Designing a minibinder for BgtE-20062

How should a small protein cover a patch of oily side chains bordered by arginines and polar amides? It has to shield the greasy surface from water without stranding the charged and polar groups nearby. That was the problem posed by a largely helical site on BgtE-20062, from the powdery mildew fungus Blumeria graminis. All structures and outcomes here were model predictions, not experimental results.

Target sequence: MRPSSLLICLGIWLPSCVSELEFGNYRCGNGVTVRDYNIRMAFVAAQRRISGLSANEHQVLQDLLYTGVLARSANEALYQWEVDVPDSSGSSNYRYKYKITFNVSYEIRWIIYYRENGNTFTEVDCCTRL

Starting minibinder, 65 residues: MEEFDERYGFRLEGLSPAEARRELRVIQDELADEMEYLKEEGDEENFDRAFEMFMDAVRLQRALQ

In silico complex, binder last:
Amino acid sequence: MRPSSLLICLGIWLPSCVSELEFGNYRCGNGVTVRDYNIRMAFVAAQRRISGLSANEHQVLQDLLYTGVLARSANEALYQWEVDVPDSSGSSNYRYKYKITFNVSYEIRWIIYYRENGNTFTEVDCCTRL
Amino acid sequence: MEEFDERYGFRLEGLSPAEARRELRVIQDELADEMEYLKEEGDEENFDRAFEMFMDAVRLQRALQ
Repeated sequence: MRPSSLLICLGIWLPSCVSELEFGNYRCGNGVTVRDYNIRMAFVAAQRRISGLSANEHQVLQDLLYTGVLARSANEALYQWEVDVPDSSGSSNYRYKYKITFNVSYEIRWIIYYRENGNTFTEVDCCTRL
Repeated sequence: MEEFDERYGFRLEGLSPAEARRELRVIQDELADEMEYLKEEGDEENFDRAFEMFMDAVRLQRALQ
């Protein structure tokens, strides 16, 4: 048994044990850097949008749910908000989107990027803090 | 942080938890507008300070549930 697989299975030391948000610049697998400014503005926009809505009537919360691959390992509902990334394609011919992924307490879990595939955007992976 | 308390502490004095939560939402809205302006001006230092105060307001509001 590998020590790292035991830590991954426990999962508790990564997302829930630290109340600090991991802001900063992130690099995604497509070579694009998602800047801290834009992550913070997305967080602010999400906080303002959600905190301003009536709890009972918010189809908006339903529309923000993250149901991608990483949600299976999470023991909590996760939501997403798009990050404005000015040079979002880098040197690629593909179009990309970038989203902060956070819980009901607005703790950021991941920056996840998506690649355009036909008429939809397909989840690629999470980005890595620089 | 200390800057949050210096700038906003008087607005929160004497408020009930419910009143403080509402005032903290107003403070968040003010800071968000300030941050948008500072981002457009390229004022990184003041953007960072405003963001930290925004986060202080959010954390305090959550503590007042």

The binder met the target with its second and third helices. Each design was made from the parent sequence, meaning the best one so far, and compared with it.

Engineered into the starting sequence, alanine 32 to valine loosened predicted binding. Both side chains, on the second helix, rested against target Arg48. However, binder Arg25 now sat near that like charge and binder Lys39 left target Met41, which may explain the loss.

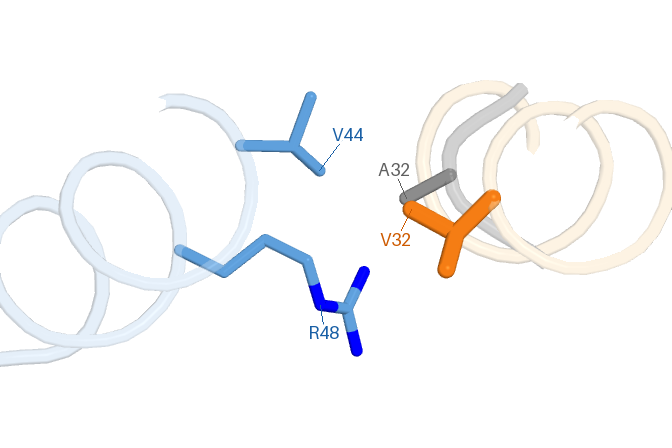
Alanine 32 to valine near target Val44 and Arg48, with the old side chain gray, the new one orange and target residues blue. Here and below, any dashes link polar atoms that lie close in one sampled model; the text goes by what most predictions agree on, which may be fewer bonds.

With lysine 39 changed to tyrosine, binding was predicted to be better, and this became the parent sequence. The lysine, on the second helix, had touched only target Met41. Tyrosine lay against target Tyr37, Asn38 and Met41, with a backbone hydrogen bond to Tyr37 and hydrogen bonds to Asn38 and Asp84. A ring with a polar tip seemed to suit this mixed surface.

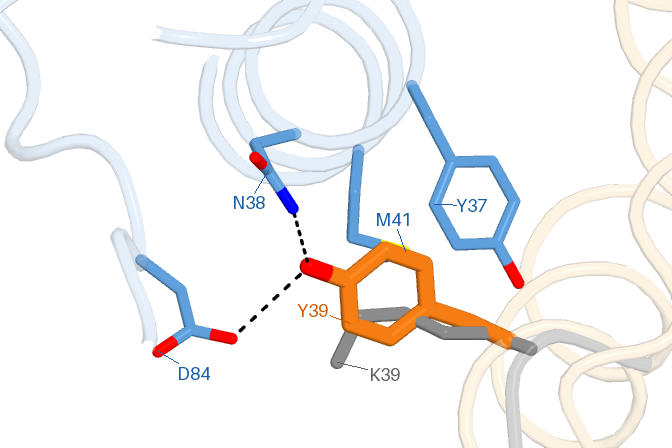
Lysine 39 to tyrosine near target Tyr37, Asn38, Met41 and Asp84, with the old binder overlaid on the new pose.

The modelled interface after phenylalanine 51 to leucine was far less stable. From the third helix, the ring had nestled among target Phe23, Arg40, Phe43 and Val44. With leucine the binder could not be placed reliably, suggesting that a smaller, branched side chain was no substitute for an aromatic face.

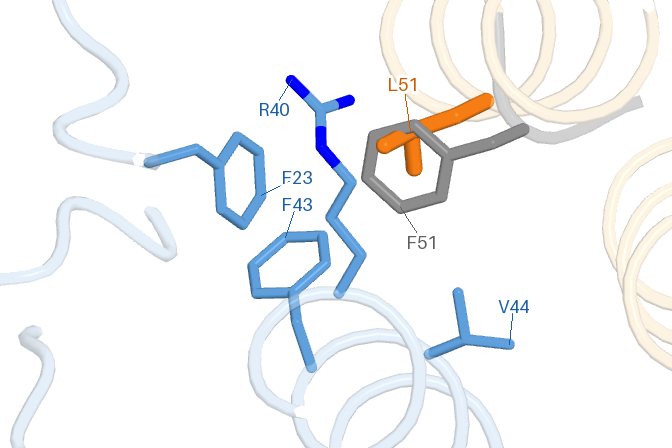
Phenylalanine 51 to leucine near target Phe23, Arg40, Phe43 and Val44.

Swapping phenylalanine 54 to tryptophan and valine 58 to phenylalanine gave a stronger predicted binder, and both were carried forward. On the third helix, Trp54 kept target Val44 and Gln47 and added Phe43. Phe58 reached target Phe43, Gln47 and Tyr106, where valine had only grazed Gln47. The larger rings probably covered more surface, though neither could be credited alone.

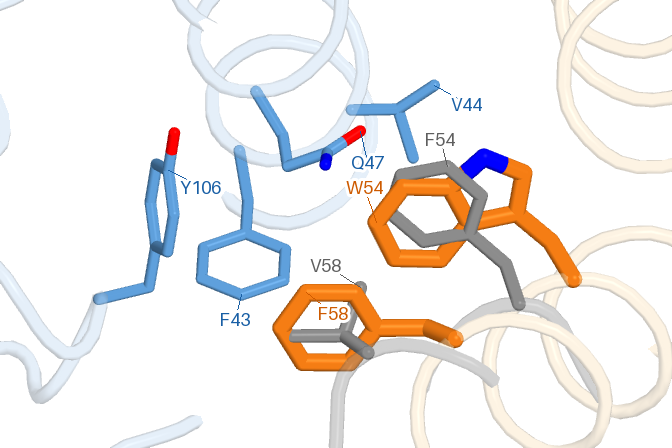
Phenylalanine 54 to tryptophan and valine 58 to phenylalanine near target Phe43, Val44, Gln47 and Tyr106.

Built into the parent sequence, glycine 42 to isoleucine and phenylalanine 51 to tyrosine preserved predicted binding. As with any tie, the parent sequence stayed. Binder loop position 42 still only brushed target Tyr37, while Tyr51 held target Arg40 and Val44 but lost Phe23, consistent with a need for a ring more than for phenylalanine itself.

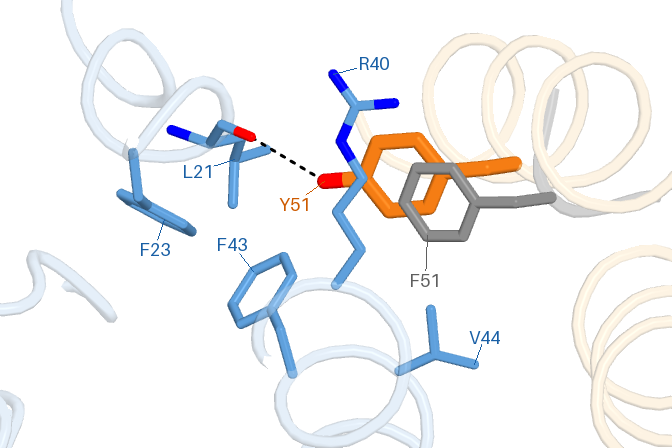
Phenylalanine 51 to tyrosine near target Phe23, Arg40, Phe43 and Val44.

With arginine 25 changed to methionine, binding was expected to be comparable. This second-helix position traded hydrogen bonds to target Gln47 and Ser51 for a glancing touch on Ser51. Those bonds apparently added little, perhaps because water competed for them.

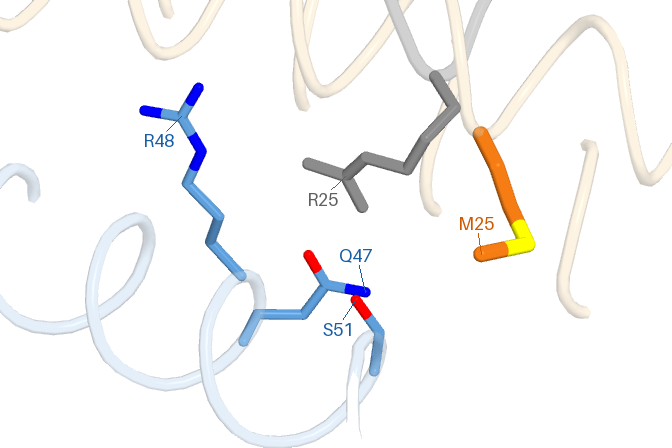
Arginine 25 to methionine near target Gln47, Arg48 and Ser51.

After proline 17 to methionine and alanine 32 to aspartate, the computed interface was far less stable. Position 17 had no lasting target contact either way. Asp32 formed a salt bridge with target Arg48, but binder Asp29 lost its own. Crowded negative charges or an altered second helix without its proline could have been responsible.

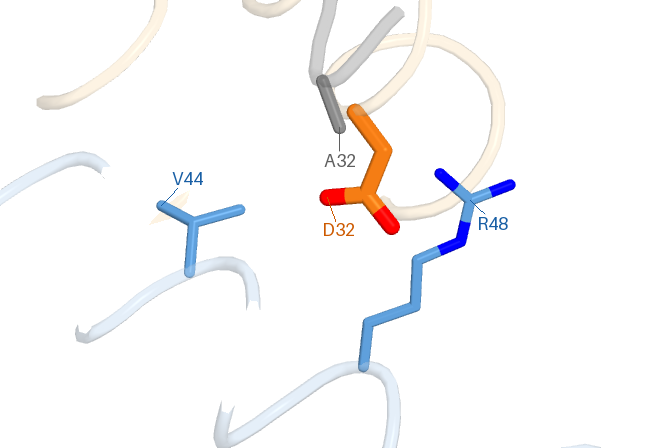
Alanine 32 to aspartate near target Val44 and Arg48.

Swapping tyrosine 39 to tryptophan and glutamine 65 to glutamate left a much weaker predicted binder. Trp39 still touched target Tyr37 and Met41 but lost the tyrosine's hydrogen bonds, including those to target Asn38 and Asp84. The binder's last residue had no steady contact in either form, so position 39 was the likelier cause.

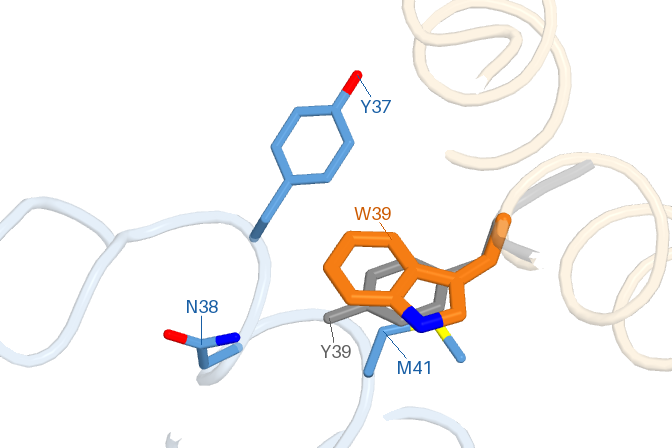
Tyrosine 39 to tryptophan near target Tyr37, Asn38 and Met41, with the old binder overlaid on the new pose.

Introduced into the parent sequence, alanine 32 to tyrosine maintained predicted binding. The ring kept target Arg48 and reached Met41, Val44 and Ala45, while binder Asp33 lost its salt bridge to Arg48, possibly cancelling the gain. Size alone therefore could not explain the earlier valine result.

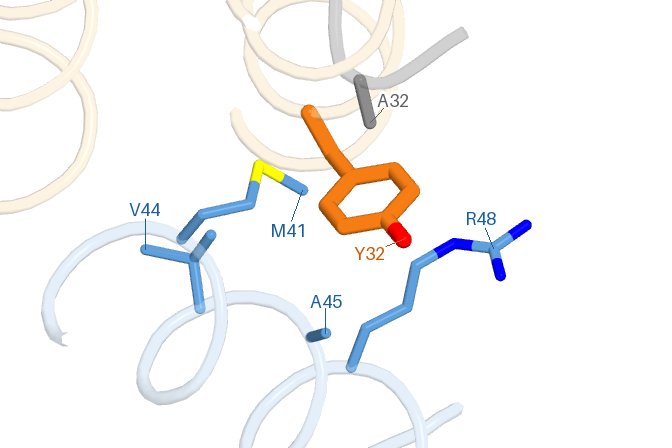
Alanine 32 to tyrosine near target Met41, Val44, Ala45 and Arg48.

With aspartate 33 changed to tyrosine and methionine 35 to leucine, predicted binding was similar. On the second helix, Tyr33 replaced a salt bridge to target Arg48 with a hydrogen bond and close packing, and Leu35 took over the contact with target Val44. Binder Asp29 also lost its bridge, suggesting that Arg48 could accept a neutral partner.

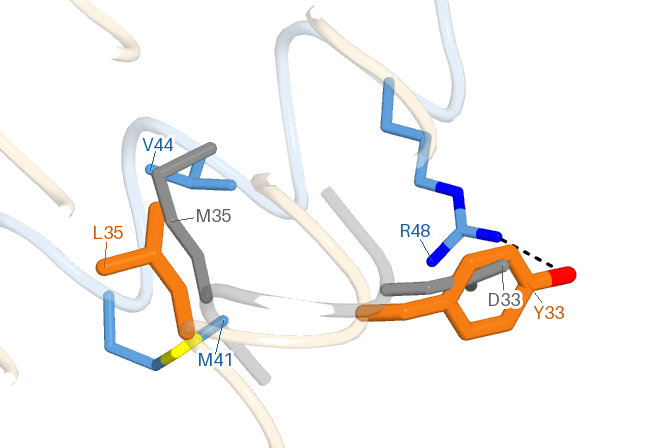
Aspartate 33 to tyrosine and methionine 35 to leucine near target Met41, Val44 and Arg48.

The modelled interface after phenylalanine 47 to asparagine was about as stable as before. This third-helix ring had covered target Tyr37, Arg40 and Met41, whereas asparagine reached only Tyr37. New contacts between the binder's N-terminal region and target Ser5 and Leu6 may have compensated.

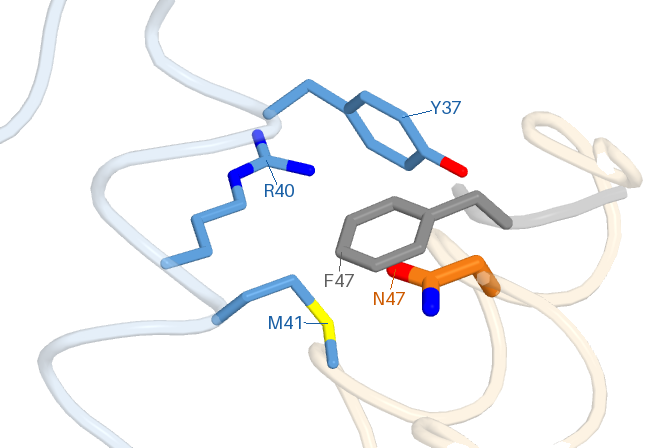
Phenylalanine 47 to asparagine near target Tyr37, Arg40 and Met41.

Swapping leucine 64 to valine gave a design predicted to bind much like the parent sequence. Neither side chain, in the binder's tail, made lasting contact with the target.

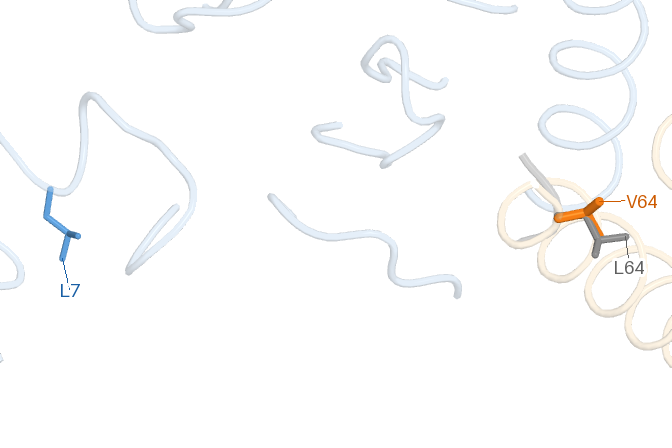
Leucine 64 to valine, shown with target Leu7.

Engineered in together, aspartate 33 to serine and tyrosine 39 to arginine greatly loosened predicted binding. Ser33 gave up the salt bridge to target Arg48, and Arg39 merely leaned on target Tyr37, without the tyrosine's hydrogen bonds. Because that bridge had been lost harmlessly before, suspicion fell mainly on position 39.

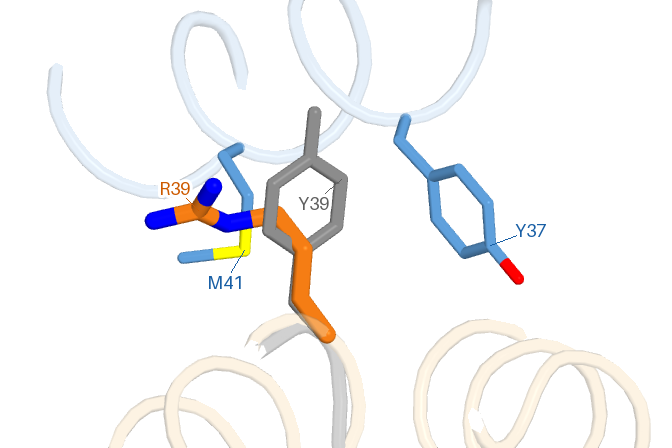
Tyrosine 39 to arginine near target Tyr37 and Met41, with the old binder overlaid on the new pose.

With tryptophan 54 returned to phenylalanine, binding was expected to be comparable. Either ring touched target Phe43, Val44 and Gln47, and binder Phe51 and Met55 regained contact with Phe43. This pointed to Phe58 as the main source of the earlier paired gain, though Trp54 stayed in the parent sequence.

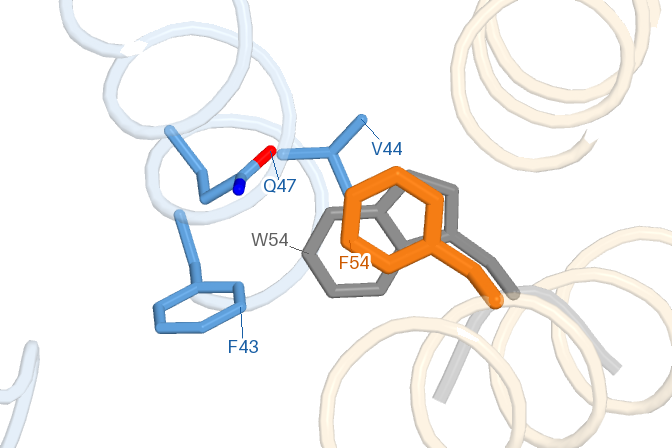
Tryptophan 54 to phenylalanine near target Phe43, Val44 and Gln47.

After tyrosine 39 to glutamate and phenylalanine 47 to arginine, the computed interface was far less stable. Each new side chain touched only target Tyr37. The tyrosine's hydrogen bonds vanished, both positions left target Met41, and binder Glu44 lost its salt bridge to target Arg35. Charged groups probably made poor cover for this partly oily patch.

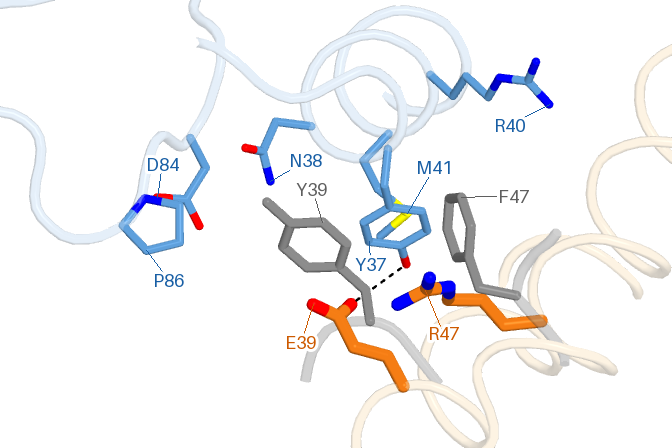
Tyrosine 39 to glutamate and phenylalanine 47 to arginine near target Tyr37, Asn38, Arg40, Met41 and Asp84.

Swapping glutamine 28 to methionine produced a stronger predicted binder, which became the parent sequence. Both side chains, on the second helix, only skimmed target Gln47. Neighbouring binder Asp29 now settled against target Arg48, but the contacts did not clearly explain the improvement.

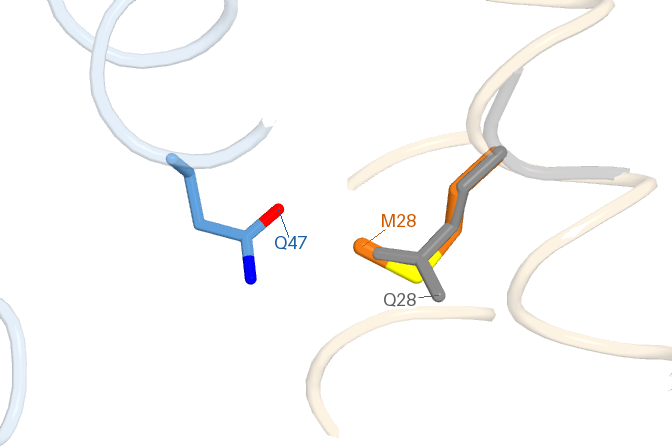
Glutamine 28 to methionine near target Gln47.

Built into that sequence, glutamate 44 to aspartate loosened predicted binding. From the third helix, glutamate had formed a salt bridge with target Arg35 and lain against target Tyr37. Aspartate held neither, and binder Tyr39 lost some contact with target Asn38 and Asp84. The charge was unchanged, so the shorter reach was the likely problem.

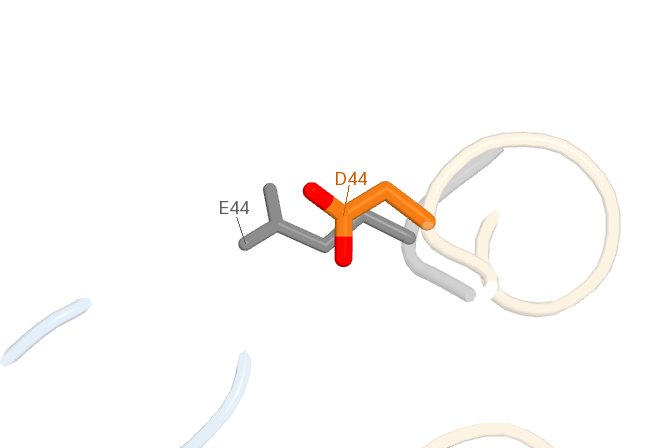
Glutamate 44 to aspartate, with the old binder overlaid on the new pose and no target residue close enough to draw.

The best design overall carried glutamine 28 to methionine, lysine 39 to tyrosine, phenylalanine 54 to tryptophan and valine 58 to phenylalanine. It was predicted to bind far better than the start, with a confidently modelled interface.

Final sequence: MEEFDERYGFRLEGLSPAEARRELRVIMDELADEMEYLYEEGDEENFDRAFEMWMDAFRLQRALQ

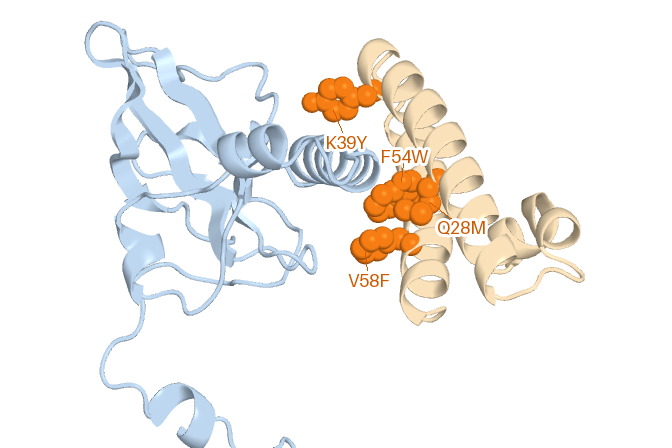
The final complex, with the target pale blue, the binder pale orange and side chains that differ from the start as orange spheres.

For this target, the predictions favored aromatic side chains along the site's helix, with polar partners at its edges. Binder position 39 did best with tyrosine, which could both cover target Tyr37 and Met41 and hydrogen bond to Asn38 and Asp84. Position 51 called for phenylalanine or tyrosine against target Arg40 and Val44, position 54 accepted phenylalanine or tryptophan, and position 58 appeared to benefit from phenylalanine beside target Gln47 and Tyr106. Glutamate was preferred at 44, where it reached target Arg35, and methionine at 28, for unclear reasons.

Binder positions 25, 33, 35, 42, 47 and 64 each tolerated at least one substitution. The predictions argued against leucine at 51, a shorter acid at 44, valine at 32, and aspartate at 32 combined with methionine at 17. They also discouraged replacing binder Tyr39: every design that did so fared far worse, although each carried a second mutation.